A phenylalanine on an N-terminal helix was the most distinctive residue of this site, lying among aliphatic side chains with charged residues at the edges. The target was a conserved protein from Sulfolobus acidocaldarius, and the binder was an antibody Fv. All structures and changes in binding were computed, and none was checked by experiment.

Target sequence: MSIDKDFLLIQDMILAKTSIEKALLHVNSRNEKTVYSWVQRELSGFFRKYSKNKDLANDIIKIQECISKEDYICLKQQLLSTKKKIEDQIDLLYKSMYRRAS

Starting design: VH: EVQLVQSGAEVKKPGESLKISCKGSGYSLTDYFIGWVRQMPGEGLEWLGIILFGTGETKYSPSFQGQVTISVDKSINTAYLHWSSLKASDTAMYFCARDIGYPLAPSSSKGWKAPWGQGTLVTVSS VL: EIQMTQSPSTLSASVGDRVTITCRASQSVADELAWYQQKPGKAPKLLIYKASTLQSGVPSRFSASGSGTEFTLTISGLQPDDFATYYCQQYFSLPRAFGQGTKVEIK

This is the structural model for those sequences.
């Protein structure tokens, strides 16, 4: 069923977004000495799962660079940018289902 | 101002067919998923299934697969729940509702709307 | 299929009380969780979506929290209008699922 396939893709993107949101909670709540290890641990599964995803691979590289440089502003900005990209992908998945109706 | 208006109450006998309706008022349902929910007397809410109104694509709860059919008539902005042969155990209140997943309609500065129909009471008895 | 379990099934309370209803999912539903209020003979009314976002027009005494598998709905300062049955619903995956409901009754 094509609706099942579409919803499975959407579920996957929602889980990806949730990982980024949890990382943003660490950014907003942890001290600057420990925040990078918290974010690295939170996102380890996300990095593994999406490292070869065409749309997210570059974002992952940039997040990892911000972590290694311990650059707070970089990290927060890249996490917000990645969240927005994932939200846009979810929107596109819904719109593609809608476009089939026309 | 978005509403879902359901057809009136039904009293039927076992073995009869029935189609109840859910009509969109105030906007086109084309952009939405419409779900159906059953509530047996004194019981909780049970999700029956969903239809993408614009394509007619459906997904049913496994518990109800093969027992009901969800369909649409786009020309009159209406979704349907259909039984080919009613059973006494089909006696319940039936609601249609816009699925609250991702809203396909443009976002509103006044919040997220998730309308429900008023319900259709179906009574099946000898 | 994701199963949703609410507790308690019934809750007796007085006007002014703080009440908490819990909802547990058999697997993660992220934040794709809604809360509904239903009064006898009426359609459910959406209170909360995205686990914690208050629907427009819902009194601020309603609040909710949670993510993943555990969620709560809290009514701070229970009012007479709040005696009703409350349901959680996951909308993360298909099929959707409701909790069994929690009836909030006057003590």

Residues are numbered sequentially along each chain, without an antibody numbering scheme. At the start, heavy-chain Phe33 and light-chain Leu94 both lay against that phenylalanine, target Phe7. Heavy-chain Glu57 and Lys59 formed salt bridges with target Arg100 and Asp4, respectively.

## Design 1: CDR-H1 and CDR-L1

After heavy-chain Asp31→Ala/light-chain Glu32→Ile, the binder was predicted to hold the target more tightly than the starting design did. Alanine kept the aspartate's contact with target Tyr98, and isoleucine kept the glutamate's contact with target Ile14. Heavy-chain Leu52 also reached target Ala101. Both edits removed a carboxylate from a largely nonpolar surface, which probably lowered the cost of shedding water, though their contributions could not be separated. This design became the current lead.

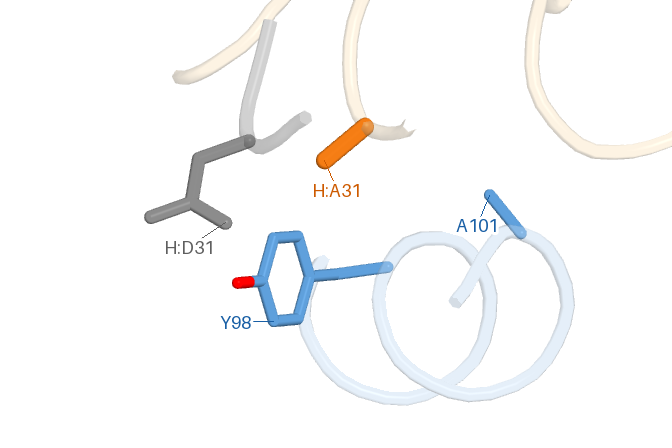
Heavy-chain Asp31→Ala near target Tyr98 and Ala101, with the old side chain gray, the new one orange and target residues blue. In every panel, a dashed line is a polar contact in that particular model; the text counts only contacts that most of the models share.

## Design 2: CDR-L3

The light-chain Phe92→Tyr/Ser93→Ile variant's predicted affinity fell sharply. In the current lead, Phe92 covered target Gln11, Ile14 and Leu15, and Ser93 rested on Gln11. The variant could not be placed reliably, so its contacts were unknown. A hydroxyl facing the nonpolar patch or a bulky branch beside Gln11 might have been responsible. Neither edit was kept.

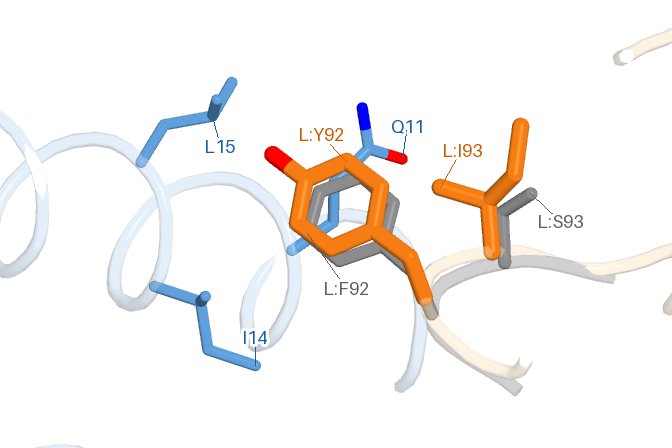
Light-chain Phe92→Tyr/Ser93→Ile with target Gln11, Ile14 and Leu15.

## Design 3: CDR-L3

Light-chain Leu94→Val/Arg96→Ser yielded a much looser binder in the model. Leu94 had spanned target Ile3 and Phe7, whereas the shorter valine reached only Phe7. Arg96 had grazed Phe7, and serine made no lasting contact. Heavy-chain Ile50 gained a contact with the ring, but shortening both side chains plausibly left this hydrophobic patch less well enclosed. The pair was dropped.

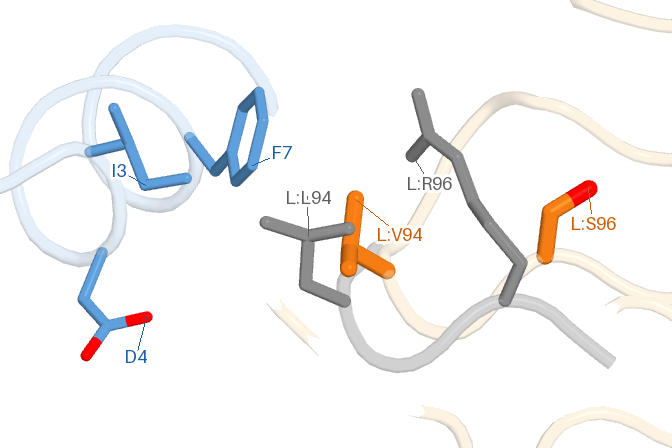
Light-chain Leu94→Val/Arg96→Ser beside target Ile3, Asp4 and Phe7.

## Design 4: CDR-H3

For the heavy-chain Tyr102→Phe variant, computed affinity held steady. Tyrosine had hydrogen-bonded to target Asp91 in the starting design, but in the current lead it only leaned on target Tyr94. Phenylalanine kept that contact and added target Met97 and Tyr98. The hydroxyl therefore seemed dispensable, and the wider contact brought no evident gain. The current lead stood.

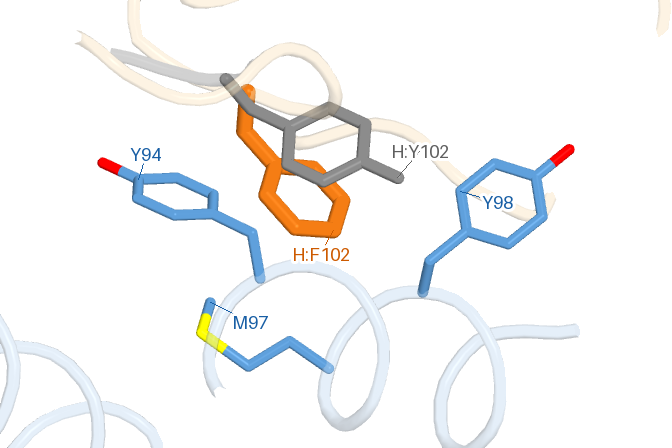
Heavy-chain Tyr102→Phe with target Tyr94, Met97 and Tyr98.

## Design 5: CDR-L3

Set against the current lead, light-chain Ser93→Gly was predicted to bind tighter. Serine had pressed against target Gln11, while glycine only brushed it. No new contact explained the gain. Removing the side chain may have relieved crowding or let the loop adopt a more comfortable backbone shape. Gly93 was carried forward.

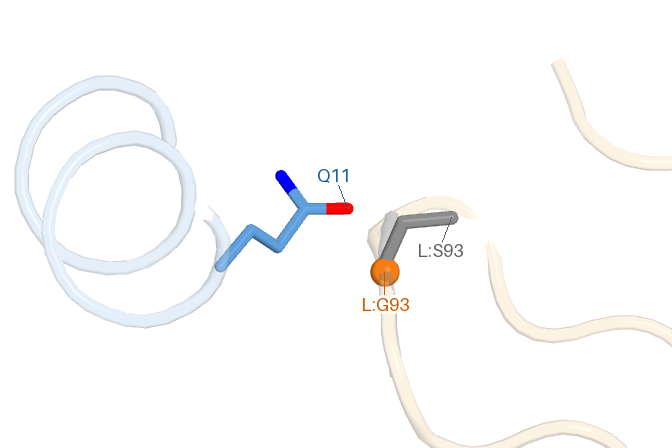
Light-chain Ser93→Gly beside target Gln11.

## Design 6: CDR-H3 and CDR-L3

With heavy-chain Tyr102→Phe/light-chain Arg96→Ala, predicted affinity was compromised. Phe102 extended beyond target Tyr94 to Phe7, Ile10 and Met97, while Ala96 lost the arginine's slight touch on Phe7. Heavy-chain Ile50, Ala105 and Pro106 gained contacts with target Phe7, Tyr94 and Ile90, respectively, but light-chain Leu94 lost target Ile3.

Because Tyr102→Phe alone had been neutral on the previous lead, suspicion fell on the loss of Arg96. The arginine may have supported the arrangement of the loops around Phe7. Both edits were discarded.

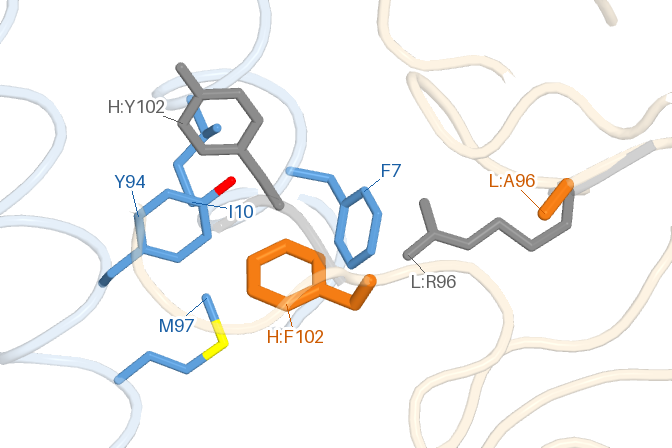
Heavy-chain Tyr102→Phe/light-chain Arg96→Ala with target Phe7, Ile10, Tyr94 and Met97, the old binder laid onto the new pose.

## Design 7: CDR-L3

After light-chain Gly93→Glu, the modelled binder held the target far more loosely than the current lead did. Glutamate, like glycine, only skimmed target Gln11, so the contacts did not explain the drop. A charge without a partner or a loss of backbone freedom could have been costly. Together with the serine result, this suggested that the position was best left without a side chain. Gly93 stayed.

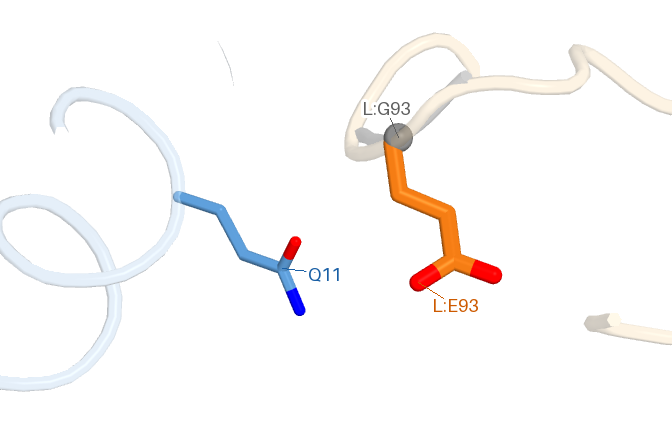
Light-chain Gly93→Glu beside target Gln11.

## Design 8: CDR-H2

The heavy-chain Thr55→Ile variant's computed affinity decreased steeply. Isoleucine touched target Arg100 and Ala101, just as threonine had. Nearby, however, heavy-chain Glu57 lost its salt bridge to Arg100, along with an unfavorable approach to target Asp6. Isoleucine's particular shape may have disturbed this charged cluster, with the lost bridge outweighing the relief from repulsion. Thr55 was retained.

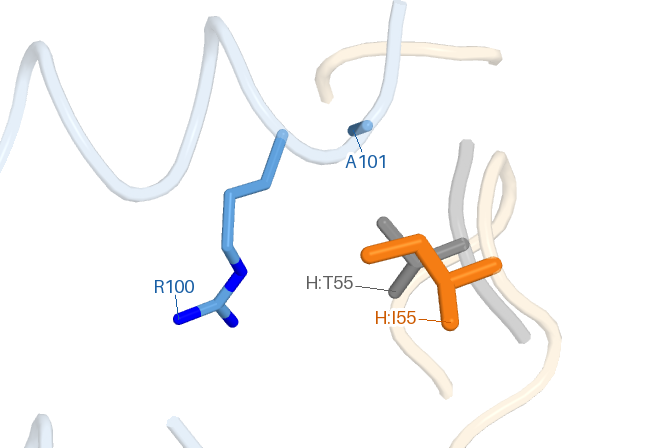
Heavy-chain Thr55→Ile against target Arg100 and Ala101.

## Design 9: CDR-H2 and CDR-L3

Heavy-chain Leu52→Arg/light-chain Phe92→Leu gave a binder predicted to be about equivalent to the current lead. Arg52 kept the leucine's contact with target Ile3, gave up Ala101 and formed a salt bridge with Asp6. It also lay against the like-charged target Arg100, and heavy-chain Thr55 lost its hold on Arg100 and Ala101.

Light-chain Leu92 covered the same target residues as phenylalanine had: Gln11, Ile14 and Leu15. Gains and losses may have cancelled, within the heavy-chain loop or between the two edits. The current lead was unchanged.

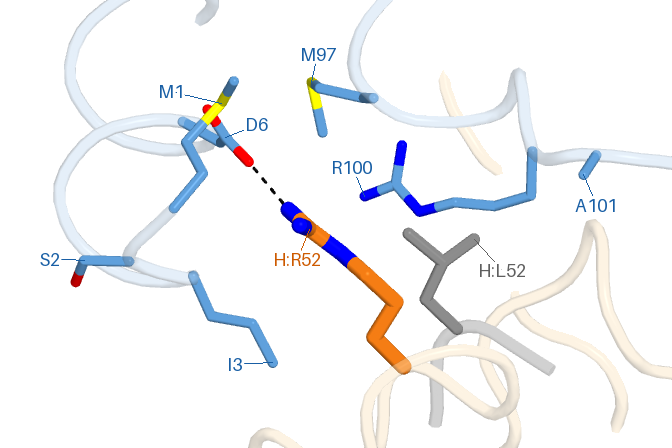
Heavy-chain Leu52→Arg among target Ile3, Asp6, Arg100 and Ala101.

## Design 10: CDR-H1 and CDR-H2

For heavy-chain Phe33→Leu/Thr55→Leu, expected affinity stayed about level. Phe33 had touched target Ile3, Phe7 and Met97, but leucine reached only Phe7. Leu55 maintained the contacts with target Arg100 and Ala101. Heavy-chain Tyr102 gained hydrogen bonds to the backbone of target Met97 and Tyr98, perhaps offsetting the lost packing.

The Glu57 salt bridge survived here, so the trouble with isoleucine at position 55 was probably more specific than size or hydrophobicity. Neither edit was adopted.

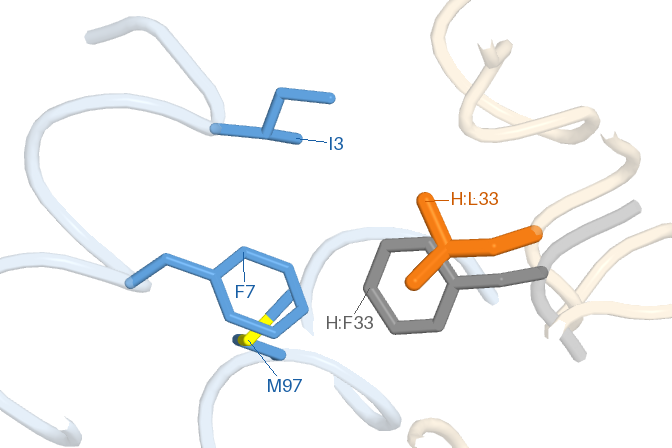
Heavy-chain Phe33→Leu with target Ile3, Phe7 and Met97.

## Design 11: CDR-H3

The heavy-chain Tyr102→Ile variant and the current lead were predicted to bind about equally. Isoleucine preserved the contact with target Tyr94 and added one with Phe7. An aromatic ring was apparently unnecessary here, and an aliphatic side chain served much as well. Tyr102 remained.

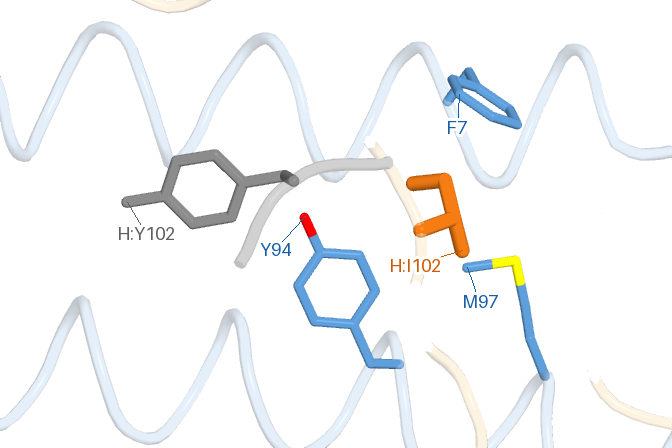
Heavy-chain Tyr102→Ile with target Phe7, Tyr94 and Met97, the old binder laid onto the new pose.

## Design 12: CDR-H3 and CDR-L3

With heavy-chain Leu104→Phe/light-chain Phe92→Leu, predicted affinity improved. Leu104 had sat against target Tyr94, whereas Phe104 scarcely met it. Heavy-chain Pro103 took up contact with Tyr94 as Tyr102 drew away. Light-chain Leu92 again covered target Gln11, Ile14 and Leu15.

Leucine may have fitted that mostly aliphatic patch more easily than a flat ring, or CDR-H3 may have settled better. The contacts did not decide between these explanations. Both edits entered the current lead.

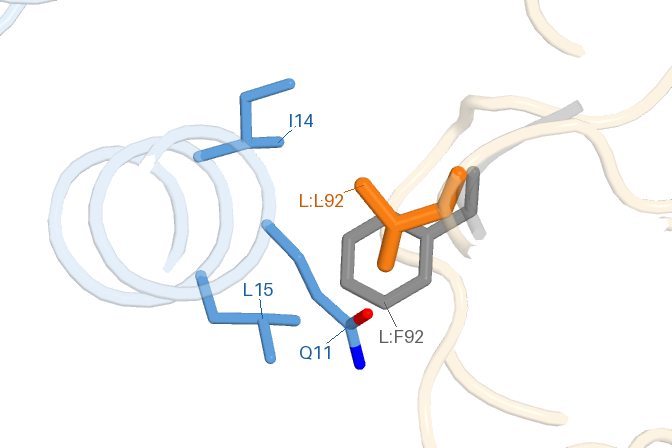
Light-chain Phe92→Leu against target Gln11, Ile14 and Leu15.

## Design 13: CDR-H3

After heavy-chain Tyr102→Ile on this new background, the binder was expected to hold on about as tightly as the current lead. Tyrosine had made only glancing contact with target Tyr94, while isoleucine nestled against Phe7, Tyr94 and Met97. Once again, extra nonpolar contact from this position made little apparent difference, and the edit was not kept.

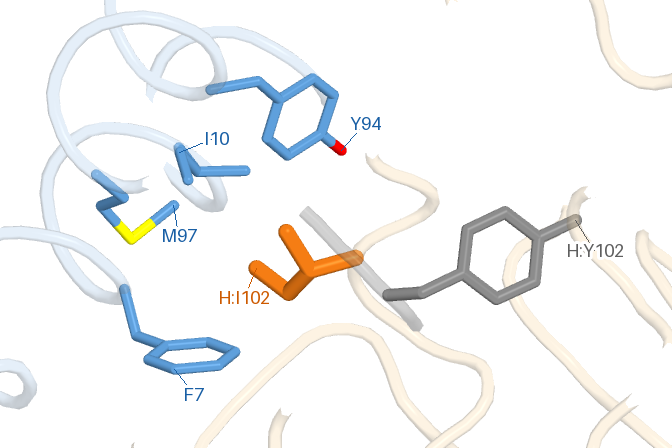
Heavy-chain Tyr102→Ile among target Phe7, Ile10, Tyr94 and Met97.

## Design 14: CDR-H2 and CDR-L3

The heavy-chain Thr58→Pro/light-chain Leu94→His variant's modelled affinity dropped by a large margin. Position 58 stayed at the fringe of target Ile3. His94 kept the leucine's contact with target Phe7 but lost Ile3, as valine had. Heavy-chain Ile50 and Lys59 gained contacts with Phe7, and Tyr102 regained target Tyr94.

A polar imidazole was plausibly a poor substitute for leucine in this hydrophobic patch, although proline could also have strained the heavy-chain backbone. Both edits were rejected.

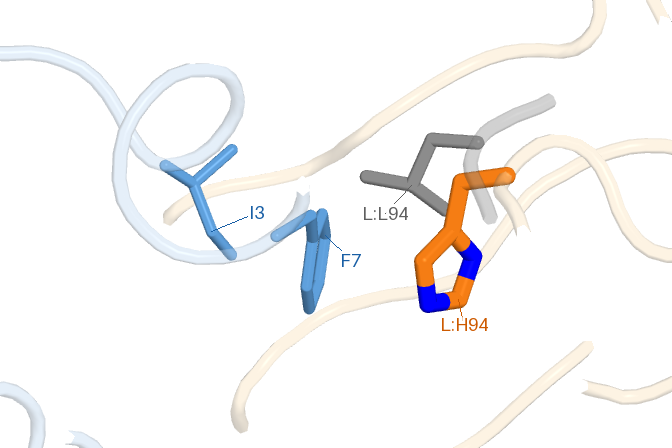
Light-chain Leu94→His beside target Ile3 and Phe7.

## Design 15: CDR-H2

Heavy-chain Thr58→Gln yielded a binder on a par with the current lead in the prediction. Both side chains made only marginal contact with target Ile3. This peripheral position evidently tolerated another polar residue, though that did not establish whether proline had been harmless. Thr58 stayed.

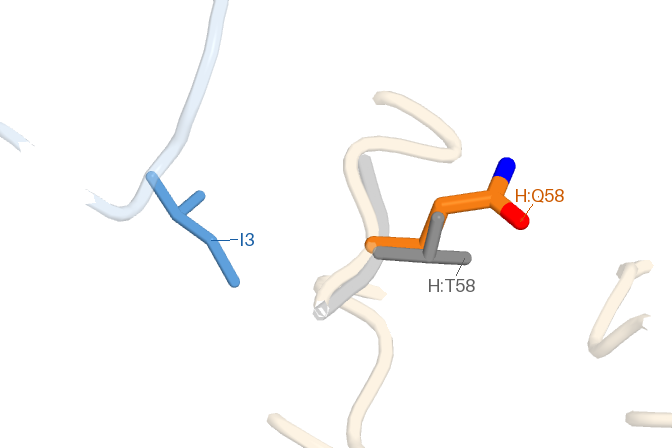
Heavy-chain Thr58→Gln near target Ile3.

## Design 16: CDR-H3

For heavy-chain Tyr102→Ile/Phe104→Leu, predicted affinity changed little. Both old rings had only brushed target Tyr94. Ile102 met target Phe7 and Tyr94, and Leu104 lay against Tyr94, Met97 and Tyr98. Light-chain Ala30 also reached target Thr18.

Phe104 thus appeared unnecessary, at least alongside Ile102. This pointed indirectly to light-chain Leu92 as the more useful edit in design 12. The current lead was retained.

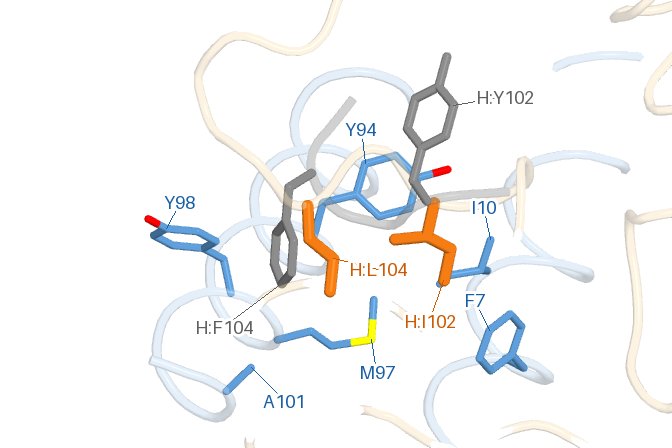
Heavy-chain Tyr102→Ile/Phe104→Leu with target Phe7, Tyr94, Met97 and Tyr98.

## The resulting interface

Design 12 was the best overall, with a confidently modelled interface and far stronger predicted binding than the starting design. It carried heavy-chain Asp31→Ala/Leu104→Phe and light-chain Glu32→Ile/Phe92→Leu/Ser93→Gly.

Final design: VH: EVQLVQSGAEVKKPGESLKISCKGSGYSLTAYFIGWVRQMPGEGLEWLGIILFGTGETKYSPSFQGQVTISVDKSINTAYLHWSSLKASDTAMYFCARDIGYPFAPSSSKGWKAPWGQGTLVTVSS VL: EIQMTQSPSTLSASVGDRVTITCRASQSVADILAWYQQKPGKAPKLLIYKASTLQSGVPSRFSASGSGTEFTLTISGLQPDDFATYYCQQYLGLPRAFGQGTKVEIK

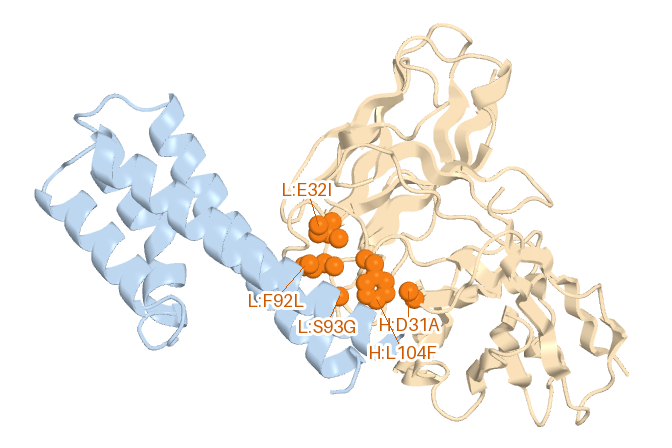
The whole final complex, with the target pale blue, the binder pale orange and side chains that differ from the start as orange spheres.

The predictions favored nonpolar cover over target Ile3 and Phe7, supplied by heavy-chain Phe33 and Leu52 and light-chain Leu94. Every design in which Leu94 lost Ile3 was predicted to bind more weakly, as were both that shortened light-chain Arg96, though all were double edits. Along target Gln11, Ile14 and Leu15, the favored light-chain combination was aliphatic Ile32 and Leu92, with glycine at position 93. On the target's C-terminal helix, heavy-chain Ala31 and Pro103 covered Tyr98, Tyr94 and Met97, while positions 102 and 104 accepted either aromatic or aliphatic residues.

At the charged edge, the favored design kept the salt bridges from heavy-chain Glu57 to target Arg100 and from heavy-chain Lys59 to target Asp4. The predictions argued against isoleucine at heavy-chain position 55, larger side chains at light-chain position 93 and, more tentatively, carboxylates facing target Ile14 or Tyr98. They favored close-fitting nonpolar side chains between these charged anchors, and gave no consistent reward for simply adding contacts.